# Binding an exposed helix of the amidase Tae4

The binder covered a short, largely hydrophobic helix and the neighbouring loops on the surface of Tae4, an amidase effector of the type VI secretion system.

Target sequence: MLPVEVTGREQHAYLAQLWANHPNVKGDGPLLDKSVYENQCAIGVSAALMRSGVNMKAYSGVWSWQKDKPKYAIRAQELASWLASGAAHLPTRFQKYTGDDVKNIWEKVEDRTGVIFFRDYYGPGMQGDHIDLRNGSRMTALSSWVRINLRVGPVGLGSDHRKSSAVWFWEMP

Starting binder, a three-helix miniprotein of 69 residues: MTPEERYAELYRVFAERMFRLIDRLEAAGVQMTVEVMRAAFEEVIEEMGRDYPDFDKDEARRQADKILQ

Structure prediction before any mutation:
Amino acid sequence: MLPVEVTGREQHAYLAQLWANHPNVKGDGPLLDKSVYENQCAIGVSAALMRSGVNMKAYSGVWSWQKDKPKYAIRAQELASWLASGAAHLPTRFQKYTGDDVKNIWEKVEDRTGVIFFRDYYGPGMQGDHIDLRNGSRMTALSSWVRINLRVGPVGLGSDHRKSSAVWFWEMP
Amino acid sequence: MTPEERYAELYRVFAERMFRLIDRLEAAGVQMTVEVMRAAFEEVIEEMGRDYPDFDKDEARRQADKILQ
Repeated sequence: MLPVEVTGREQHAYLAQLWANHPNVKGDGPLLDKSVYENQCAIGVSAALMRSGVNMKAYSGVWSWQKDKPKYAIRAQELASWLASGAAHLPTRFQKYTGDDVKNIWEKVEDRTGVIFFRDYYGPGMQGDHIDLRNGSRMTALSSWVRINLRVGPVGLGSDHRKSSAVWFWEMP
Repeated sequence: MTPEERYAELYRVFAERMFRLIDRLEAAGVQMTVEVMRAAFEEVIEEMGRDYPDFDKDEARRQADKILQ
């Protein structure tokens, strides 16, 4: 009886492990040459996944190549699509938000933990897609987090013609 | 301009100033910690209050706190 209950309690610290292993949290510098790989968001998330023991051998997106460096996922949309396929075998509840649901995304994900993906979001030095981890209150990339929040509306006050076209969220404990 | 237009304009200026300050800090190699970012928000909020007496600094601080929690 007791062994089952103990085993169950130890199963669910997945986001905390990913968070602790993410380069932005560990204090690693850029994992690859930024002059070649300017956007490090997918690199950081894939590093967190692999450092945490997620098997990415079935990954179907483009891998990085840099002499004497490990290979990482480099495209946010491709990594998001691979995670959405279920091939990572993570214990997640996957949700897509589009249209009006994106207007309230921060209320929808408040206090929730997991992987988050933004399609078509804006910011100086941030074009196209973005993927990151969420610890319940924020993301690992603090400058990007601030830029996202300031662009969603006039400091969150209701008007926003610059919201992402979609947000994907893989909730995980 | 209407009160709504004035309000939106001031927050647009605030966001632009925040983006420029963040860009300068990153170009200088500053590690963007919560403490650094909170100081950046306070600097821009005070500047906005000096330049625009009708800018709501308390609301901007509440938004900064929410963003950085």

Along the target's helix lay Leu142, Trp145, Val146 and Leu150, interspersed with the polar Ser143, Arg147, Asn149 and Arg151. Pro154 and Leu157 followed in a loop. The binder laid its first helix along this surface, met the target's Leu142 and Val146 with its second, and reached the target's Trp145 and Asn149 with its third.

Nothing was measured in a laboratory: all structures and outcomes were computed predictions. Each mutant was compared with the parent, meaning the best design up to that point, and its substitutions were carried forward only if it became the new parent.

## The first helix and the target's Leu150

The first mutant carried tryptophan in place of Tyr11, a residue of the binder's first helix that rested against the target's Pro154. Predicted affinity rose, and this mutant became the parent. Trp11 kept the proline contact, leaned on the target's Leu150 and formed a hydrogen bond to that residue's backbone. Elsewhere, the binder's Gln31 met the target's Gly27. The indole probably suited this site because it combines a broad nonpolar face with a hydrogen bond donor.

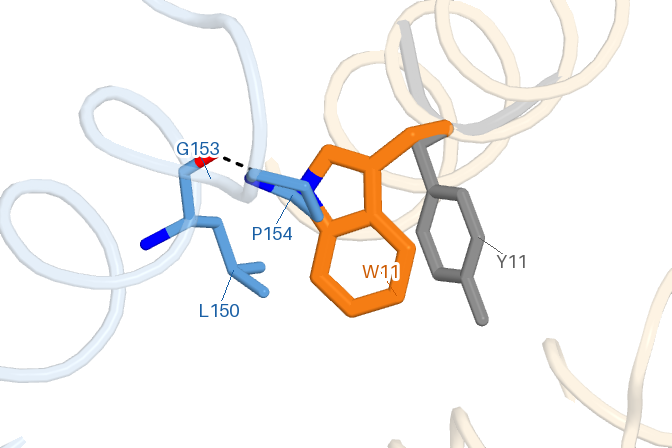
Tryptophan (orange) in place of Tyr11 (gray, overlaid on the new pose), with the target's Leu150, Gly153 and Pro154 in blue. In every panel, a dashed line is a polar contact in that particular model; a bond that most other predictions lack is treated as absent in the text.

One turn along the helix, glutamate was put in place of Phe14, which only grazed the target's Leu150. Predicted affinity was essentially unchanged, and the parent stayed. Glu14 made no lasting contact with the target, suggesting that the ring had contributed little in this parent.

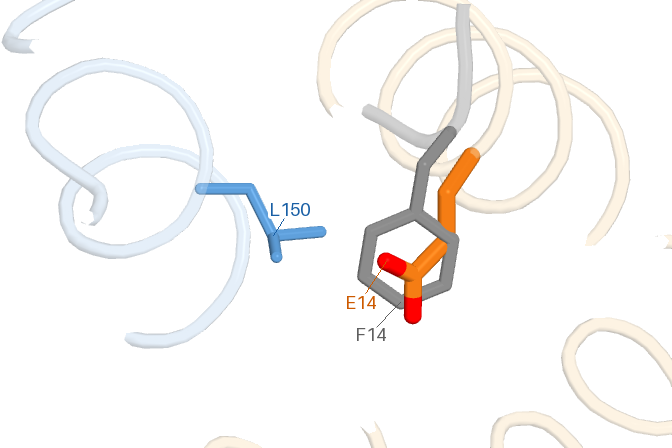
Glutamate in place of Phe14, beside the target's Leu150.

## The connecting loop and the third helix

In the loop between the binder's first two helices, methionine went in place of Thr33, which brushed the target's Leu142. The substitution was predicted to impair binding severely. The mutant could not be placed reliably on the target, so its contacts offered no explanation. Threonine just ahead of a helix often caps it, and losing such a cap was one possible cause.

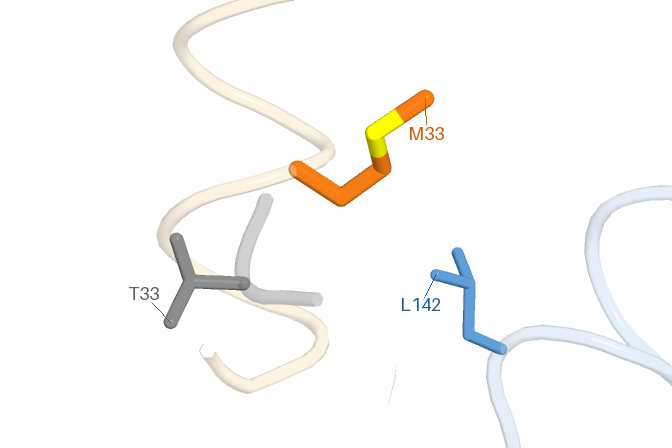
Methionine in place of Thr33, with the target's Leu142.

Another mutant had asparagine in place of Ile67, in the third helix. The isoleucine lay against the target's Val146 and Asn149, while its backbone hydrogen bonded to the target's Trp145. Predicted affinity fell. Asn67 retained the backbone bond and added a hydrogen bond to Asn149, but lost touch with Val146. The new polar interaction apparently did not repay the loss of hydrophobic packing.

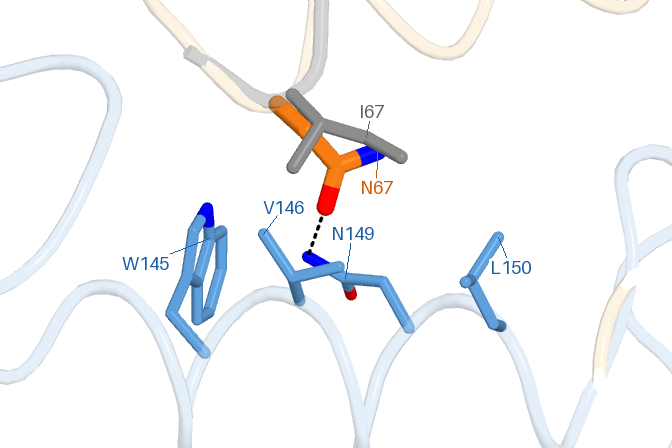
Asparagine in place of Ile67, with the target's Trp145, Val146, Asn149 and Leu150.

A turn earlier in that helix, tryptophan was tried in place of Gln63, which had no persistent partner on the target. This was predicted to improve binding, and Trp63 joined Trp11 in the parent. The new ring spread over the target's Asn149, Leu150 and Pro154, while the binder's Trp11 and Phe41 ceased to pack against Leu150. A large aromatic side chain seemed to cover surface that glutamine had left open, outweighing those losses.

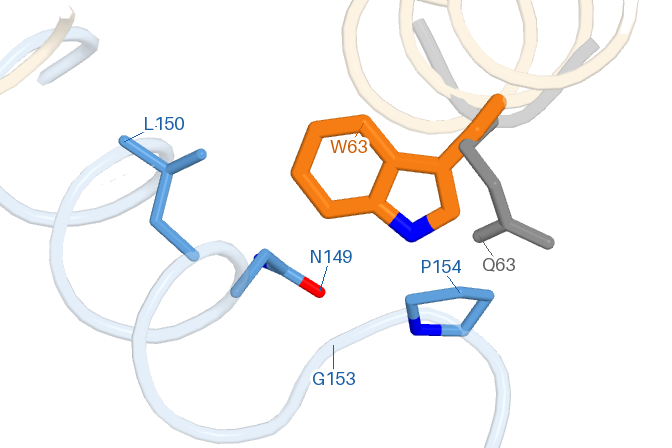
Tryptophan in place of Gln63, with the target's Asn149, Leu150, Gly153 and Pro154.

## The two flanks of the target's helix

One mutant combined glycine in place of Ala8, tyrosine in place of Phe14, phenylalanine in place of Asp23 and threonine in place of Glu59. In the parent's first helix, Ala8 touched the target's Leu157, Phe14 now rested on its Leu150, and Asp23 formed a salt bridge with its Arg147. Glu59, in the third helix, had no regular contact.

Together they lowered predicted affinity. Tyr14 still met Leu150, but Gly8 and Thr59 held nothing on the target and Phe23 only skimmed Arg147. The missing salt bridge or a helix loosened by glycine could have been responsible, though no single substitution could be blamed.

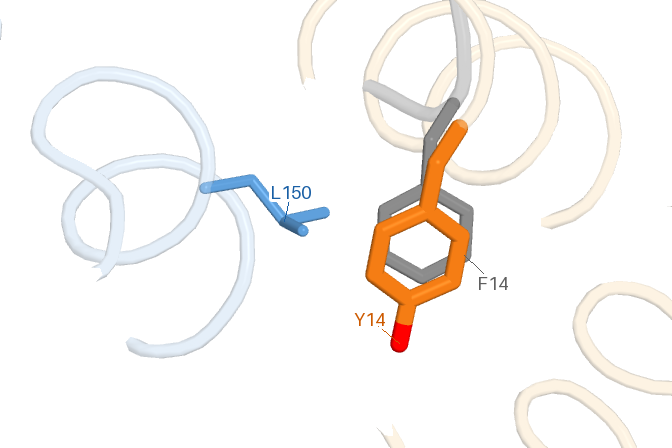
Tyrosine in place of Phe14, beside the target's Leu150.

Next came tryptophan in place of Ile67, the binder residue seated against the target's Val146 and Asn149. Predicted affinity fell steeply. Trp67 reached the target's Trp106 and Trp145 and still met Asn149, but it left Val146. Despite some new contacts elsewhere, the binder also lost the backbone hydrogen bond from Leu68 to the target's Arg138 and the contact of Gln31 with the target's Gly27. The bulky ring probably shifted the binder on the surface, and, like asparagine, it failed to preserve the packing against Val146.

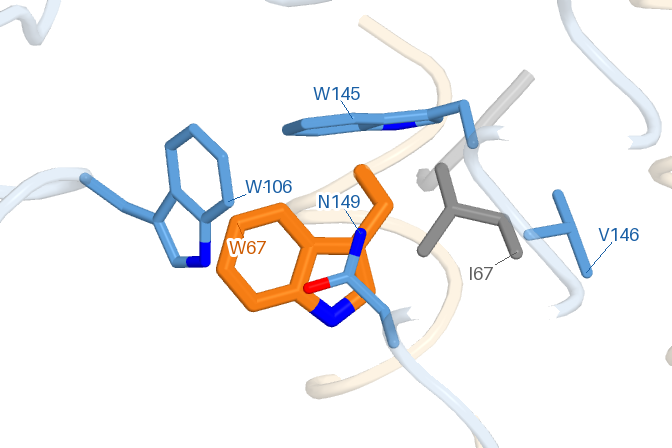
Tryptophan in place of Ile67, with the target's Trp106, Trp145, Val146 and Asn149.

## Around the target's Arg147 and Gly27

Arginine in place of Glu26 came together with leucine in place of Gln31, asparagine in place of Glu59 and histidine in place of Leu68. Glu26, in the first helix, had a hydrogen bond to the target's Ser143 and a salt bridge to its Arg147. The loop residue Gln31 touched the target's Gly27 and bonded to the backbone of its Gly29. The backbone of Leu68 bonded to the target's Arg138, while Glu59 had no steady partner.

The combination was predicted to impair binding greatly. Arg26 merely rested against Ser143, Leu31 kept only Gly27, His68 exchanged the Arg138 bond for contact with the target's Leu142, and Asn59 stayed unengaged. Reversing a charge beside Arg147 was a plausible cause, although it was never tested alone.

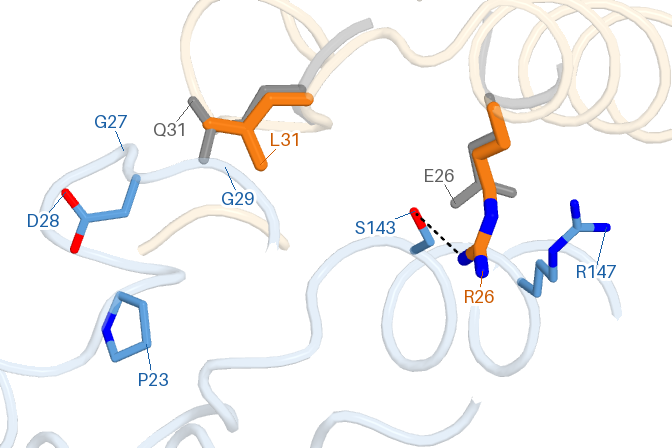
Leucine in place of Gln31 and arginine in place of Glu26, with target residues including Gly27, Gly29, Ser143 and Arg147.

Tyrosine was then put in place of Phe19, whose ring projected from the first helix to lie among the target's Arg147, Leu150 and Arg151. Predicted affinity held level, and the parent kept phenylalanine. Tyr19 still lay against Arg147 and Leu150 and made hydrogen bonds to the backbones of Arg147 and Arg151. Those bonds may only have offset the cost of taking a hydroxyl group out of water.

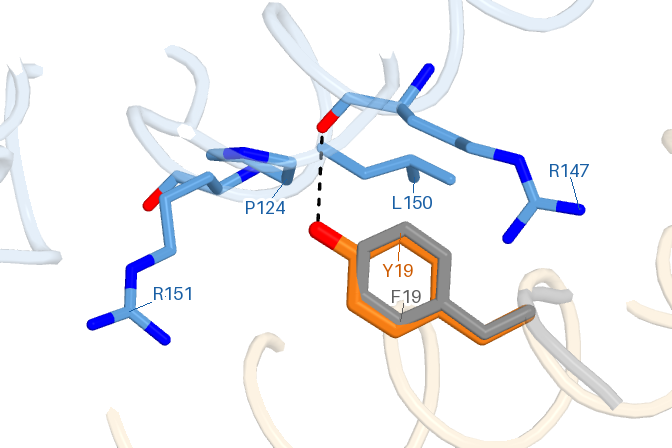
Tyrosine in place of Phe19, with the target's Pro124, Arg147, Leu150 and Arg151.

In the connecting loop, glycine stood in place of Gln31, the binder's link to the target's Gly27 and Gly29. A large fall in predicted affinity followed. Gly31 held neither residue, although the binder's Leu68 gained a contact with the target's Leu142. Removing the side chain probably cost an anchor, and glycine may also have made the loop too flexible.

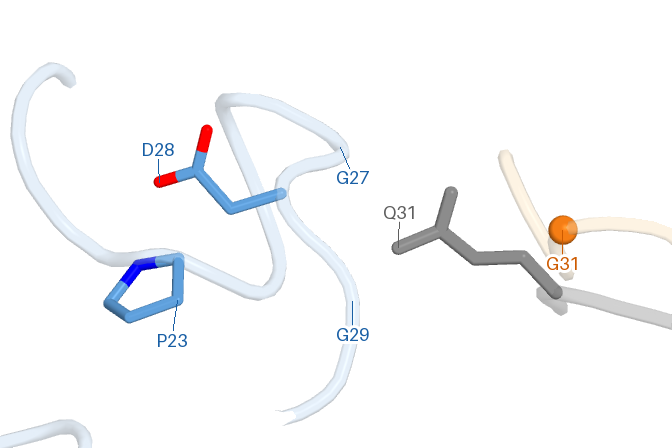
Glycine in place of Gln31, with the target's Pro23, Gly27, Asp28 and Gly29.

A further mutant had tyrosine in place of Phe19, lysine in place of Leu21, leucine in place of Gln31 and valine in place of Ile67. Phe19 had met the target's Arg147, Leu150 and Arg151, Gln31 its Gly27 and Gly29, and Ile67 its Trp145, Val146 and Asn149. Leu21, in the first helix, had no sustained contact.

Predicted affinity rose, and all four substitutions passed into the parent. Tyr19 bonded to the backbone of Arg147, Leu31 lay against both glycines, and Val67 preserved the contacts of isoleucine. Lys21 remained out of contact, and the binder's Ile22 settled against Arg147. Tyrosine alone had made no clear difference, so the gain presumably came from the other substitutions or from the combination. Leucine at position 31 was at least tolerated here, suggesting that glutamine's hydrogen bond was dispensable.

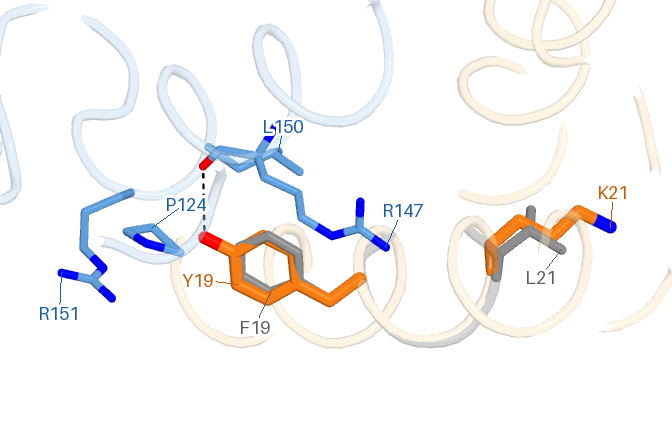
Tyrosine in place of Phe19 and lysine in place of Leu21, with the target's Pro124, Arg147, Leu150 and Arg151.

## The nonpolar strip from the target's Leu142 to Pro154

Valine was introduced in place of Phe14, which in this parent sat against the target's Leu150. The substitution was predicted to impair binding. Val14 hardly reached the leucine, and the binder's Trp11 and Leu31 lost contact with the target's Gly153 and Gly29, respectively. Glutamate had been tolerated here when the ring only grazed Leu150, so the position may have mattered more once that contact tightened. Valine's modest tendency to form helices could also have contributed.

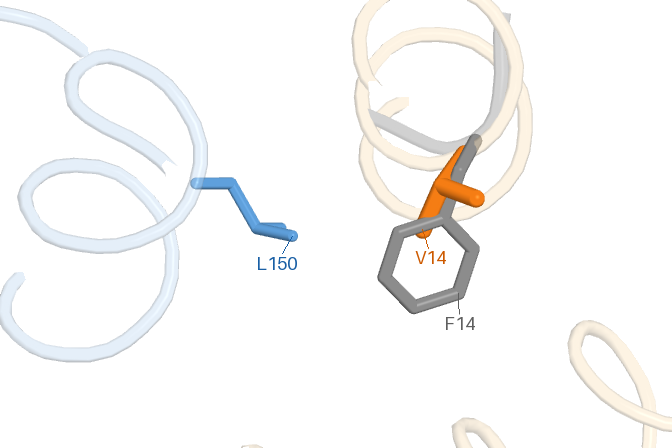
Valine in place of Phe14, beside the target's Leu150.

At the neighbouring position, leucine went in place of Ala15, another partner of the target's Leu150. Predicted affinity scarcely moved, and alanine was retained. Leu15 kept that contact and extended to the target's Arg151. There seemed to be room for a larger side chain, but little reward for filling it.

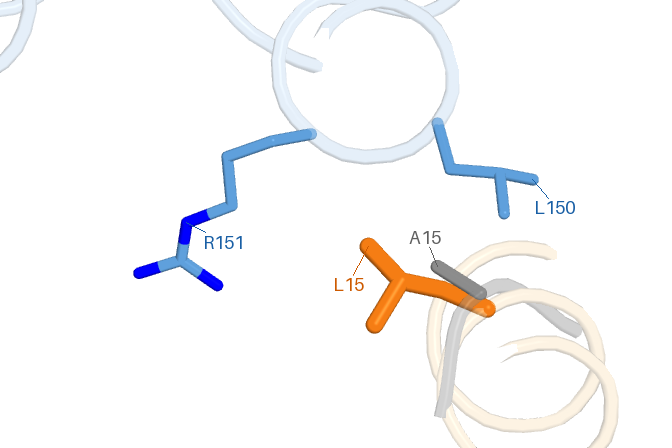
Leucine in place of Ala15, with the target's Leu150 and Arg151.

The second helix received leucine in place of Val34, which touched the target's Leu142. No appreciable change in binding was predicted, so the parent stood. Leu34 met the same residue, and either aliphatic side chain appeared adequate.

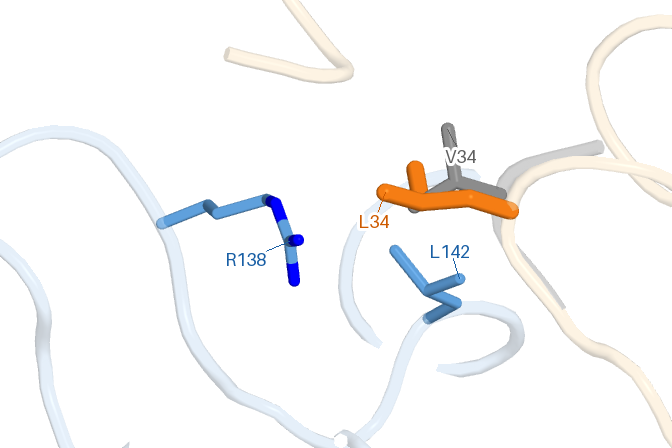
Leucine in place of Val34, with the target's Arg138 and Leu142.

In the third helix, lysine was tried in place of Trp63, whose ring covered the target's Asn149, Leu150 and Pro154. Predicted affinity fell. Lys63 found no stable contact, and the binder's Trp11 parted from the target's Leu157. Like the original glutamine, a flexible polar side chain seemed a poor match for this mostly nonpolar patch.

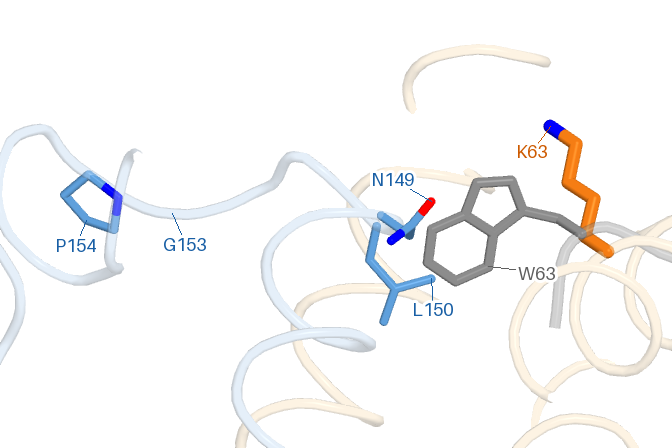
Lysine in place of Trp63, with the target's Asn149, Leu150, Gly153 and Pro154.

A mutant spanning all three helices had tryptophan in place of Ala8, threonine in place of Ile22, leucine in place of Phe41 and methionine in place of Val67. Ala8 had lightly touched the target's Leu157. The other three surrounded the target's Val146, with Ile22 also against its Arg147 and Val67 against its Asn149.

Predicted affinity dropped sharply. Trp8 gained the target's Gly153, Pro154 and Leu157, Thr22 hydrogen bonded to its Arg147, and Met67 lay against its Trp145 and Asn149, while Leu41 lost contact. None of them touched Val146. The binder also lost the salt bridge from Glu26 and the backbone bond from Leu68. Uncovering Val146 was a likely cause, though the individual effects could not be separated.

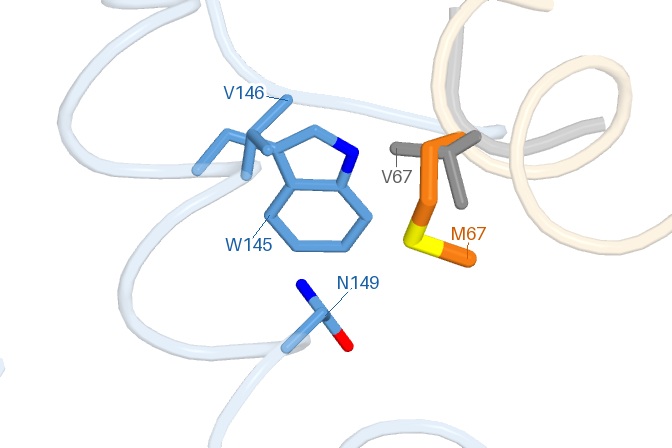
Methionine in place of Val67, with the target's Trp145, Val146 and Asn149.

## The edge beside the target's Ser143 and Arg147

Glutamate was put in place of Asp23, which formed a salt bridge from the first helix to the target's Arg147. Predicted affinity stayed about the same, and aspartate was kept. Glu23 made only glancing contact with the arginine. This suggested that a close salt bridge was not essential here, at least while the negative charge remained.

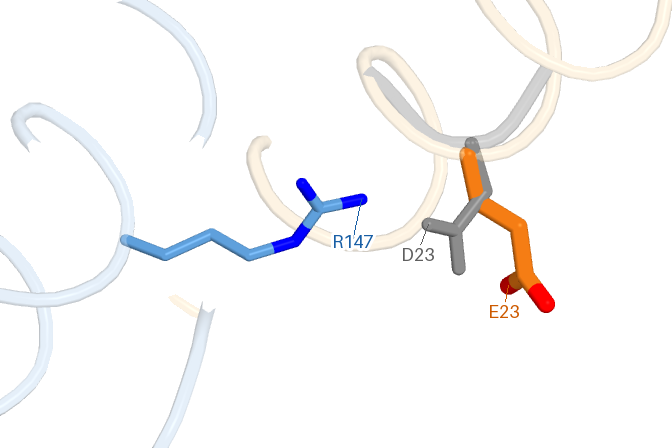
Glutamate in place of Asp23, beside the target's Arg147.

The connecting loop received glutamine in place of Met32, which just brushed the target's Leu142 and Ser143. This was predicted to impair binding severely. Gln32 touched the same residues just as lightly, so the contacts did not explain the result. Methionine may have helped hold the binder's own loop in shape.

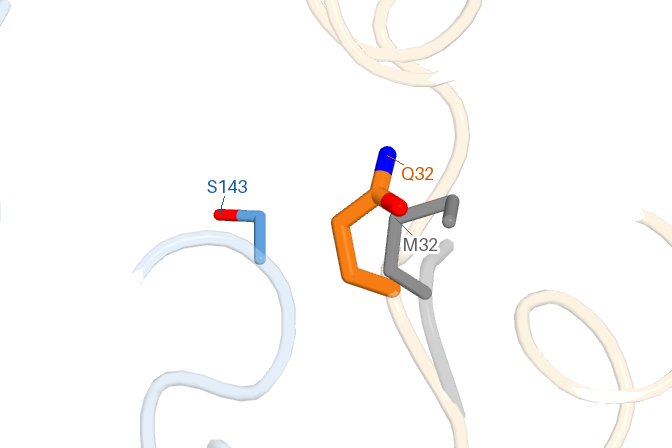
Glutamine in place of Met32, beside the target's Ser143.

## The interface as a whole

The best design carried Trp11, Tyr19, Lys21, Leu31, Trp63 and Val67. Its predicted affinity was far above that of the starting binder, and its interface was modelled with confidence.

Its sequence: MTPEERYAELWRVFAERMYRKIDRLEAAGVLMTVEVMRAAFEEVIEEMGRDYPDFDKDEARRWADKVLQ

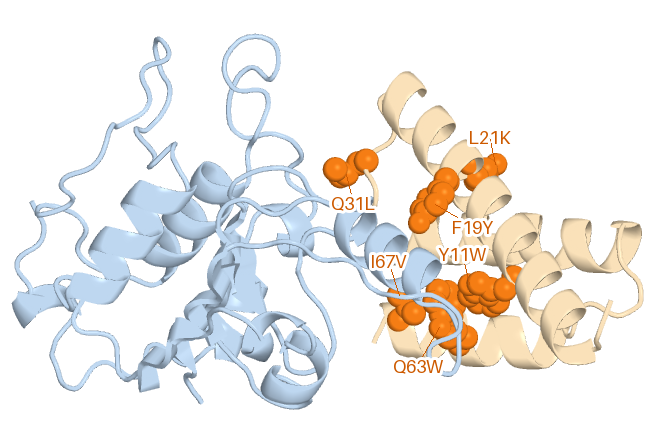
The whole complex, with the target in pale blue, the binder in pale orange and the side chains that differ from the start as orange spheres.

The predictions favored a binder that enclosed the target's Val146 and Leu150 in nonpolar side chains. The clearest gains came from tryptophans at binder positions 11 and 63, beside the target's Leu150 and Pro154. The binder's Phe14, Ala15, Met18 and an aromatic residue at 19 completed the cover of Leu150. Around Val146, the favored arrangement used the binder's Ile22, Met37 and Phe41, with a compact, branched isoleucine or valine at 67.

At the edges, the predictions favored keeping the binder's Glu26 and an acid at 23 near the target's Arg147, an aliphatic residue at 34 against its Leu142, and glutamine or leucine at 31 to reach its Gly27 and Gly29. They disfavored polar or bulky residues at binder position 67, flexible polar ones at 63, valine at 14 and glycine at 31, as well as combinations that uncovered Val146 or removed an acid beside Arg147. They also favored leaving the binder's Met32 and Thr33 intact, although both hardly touched the target.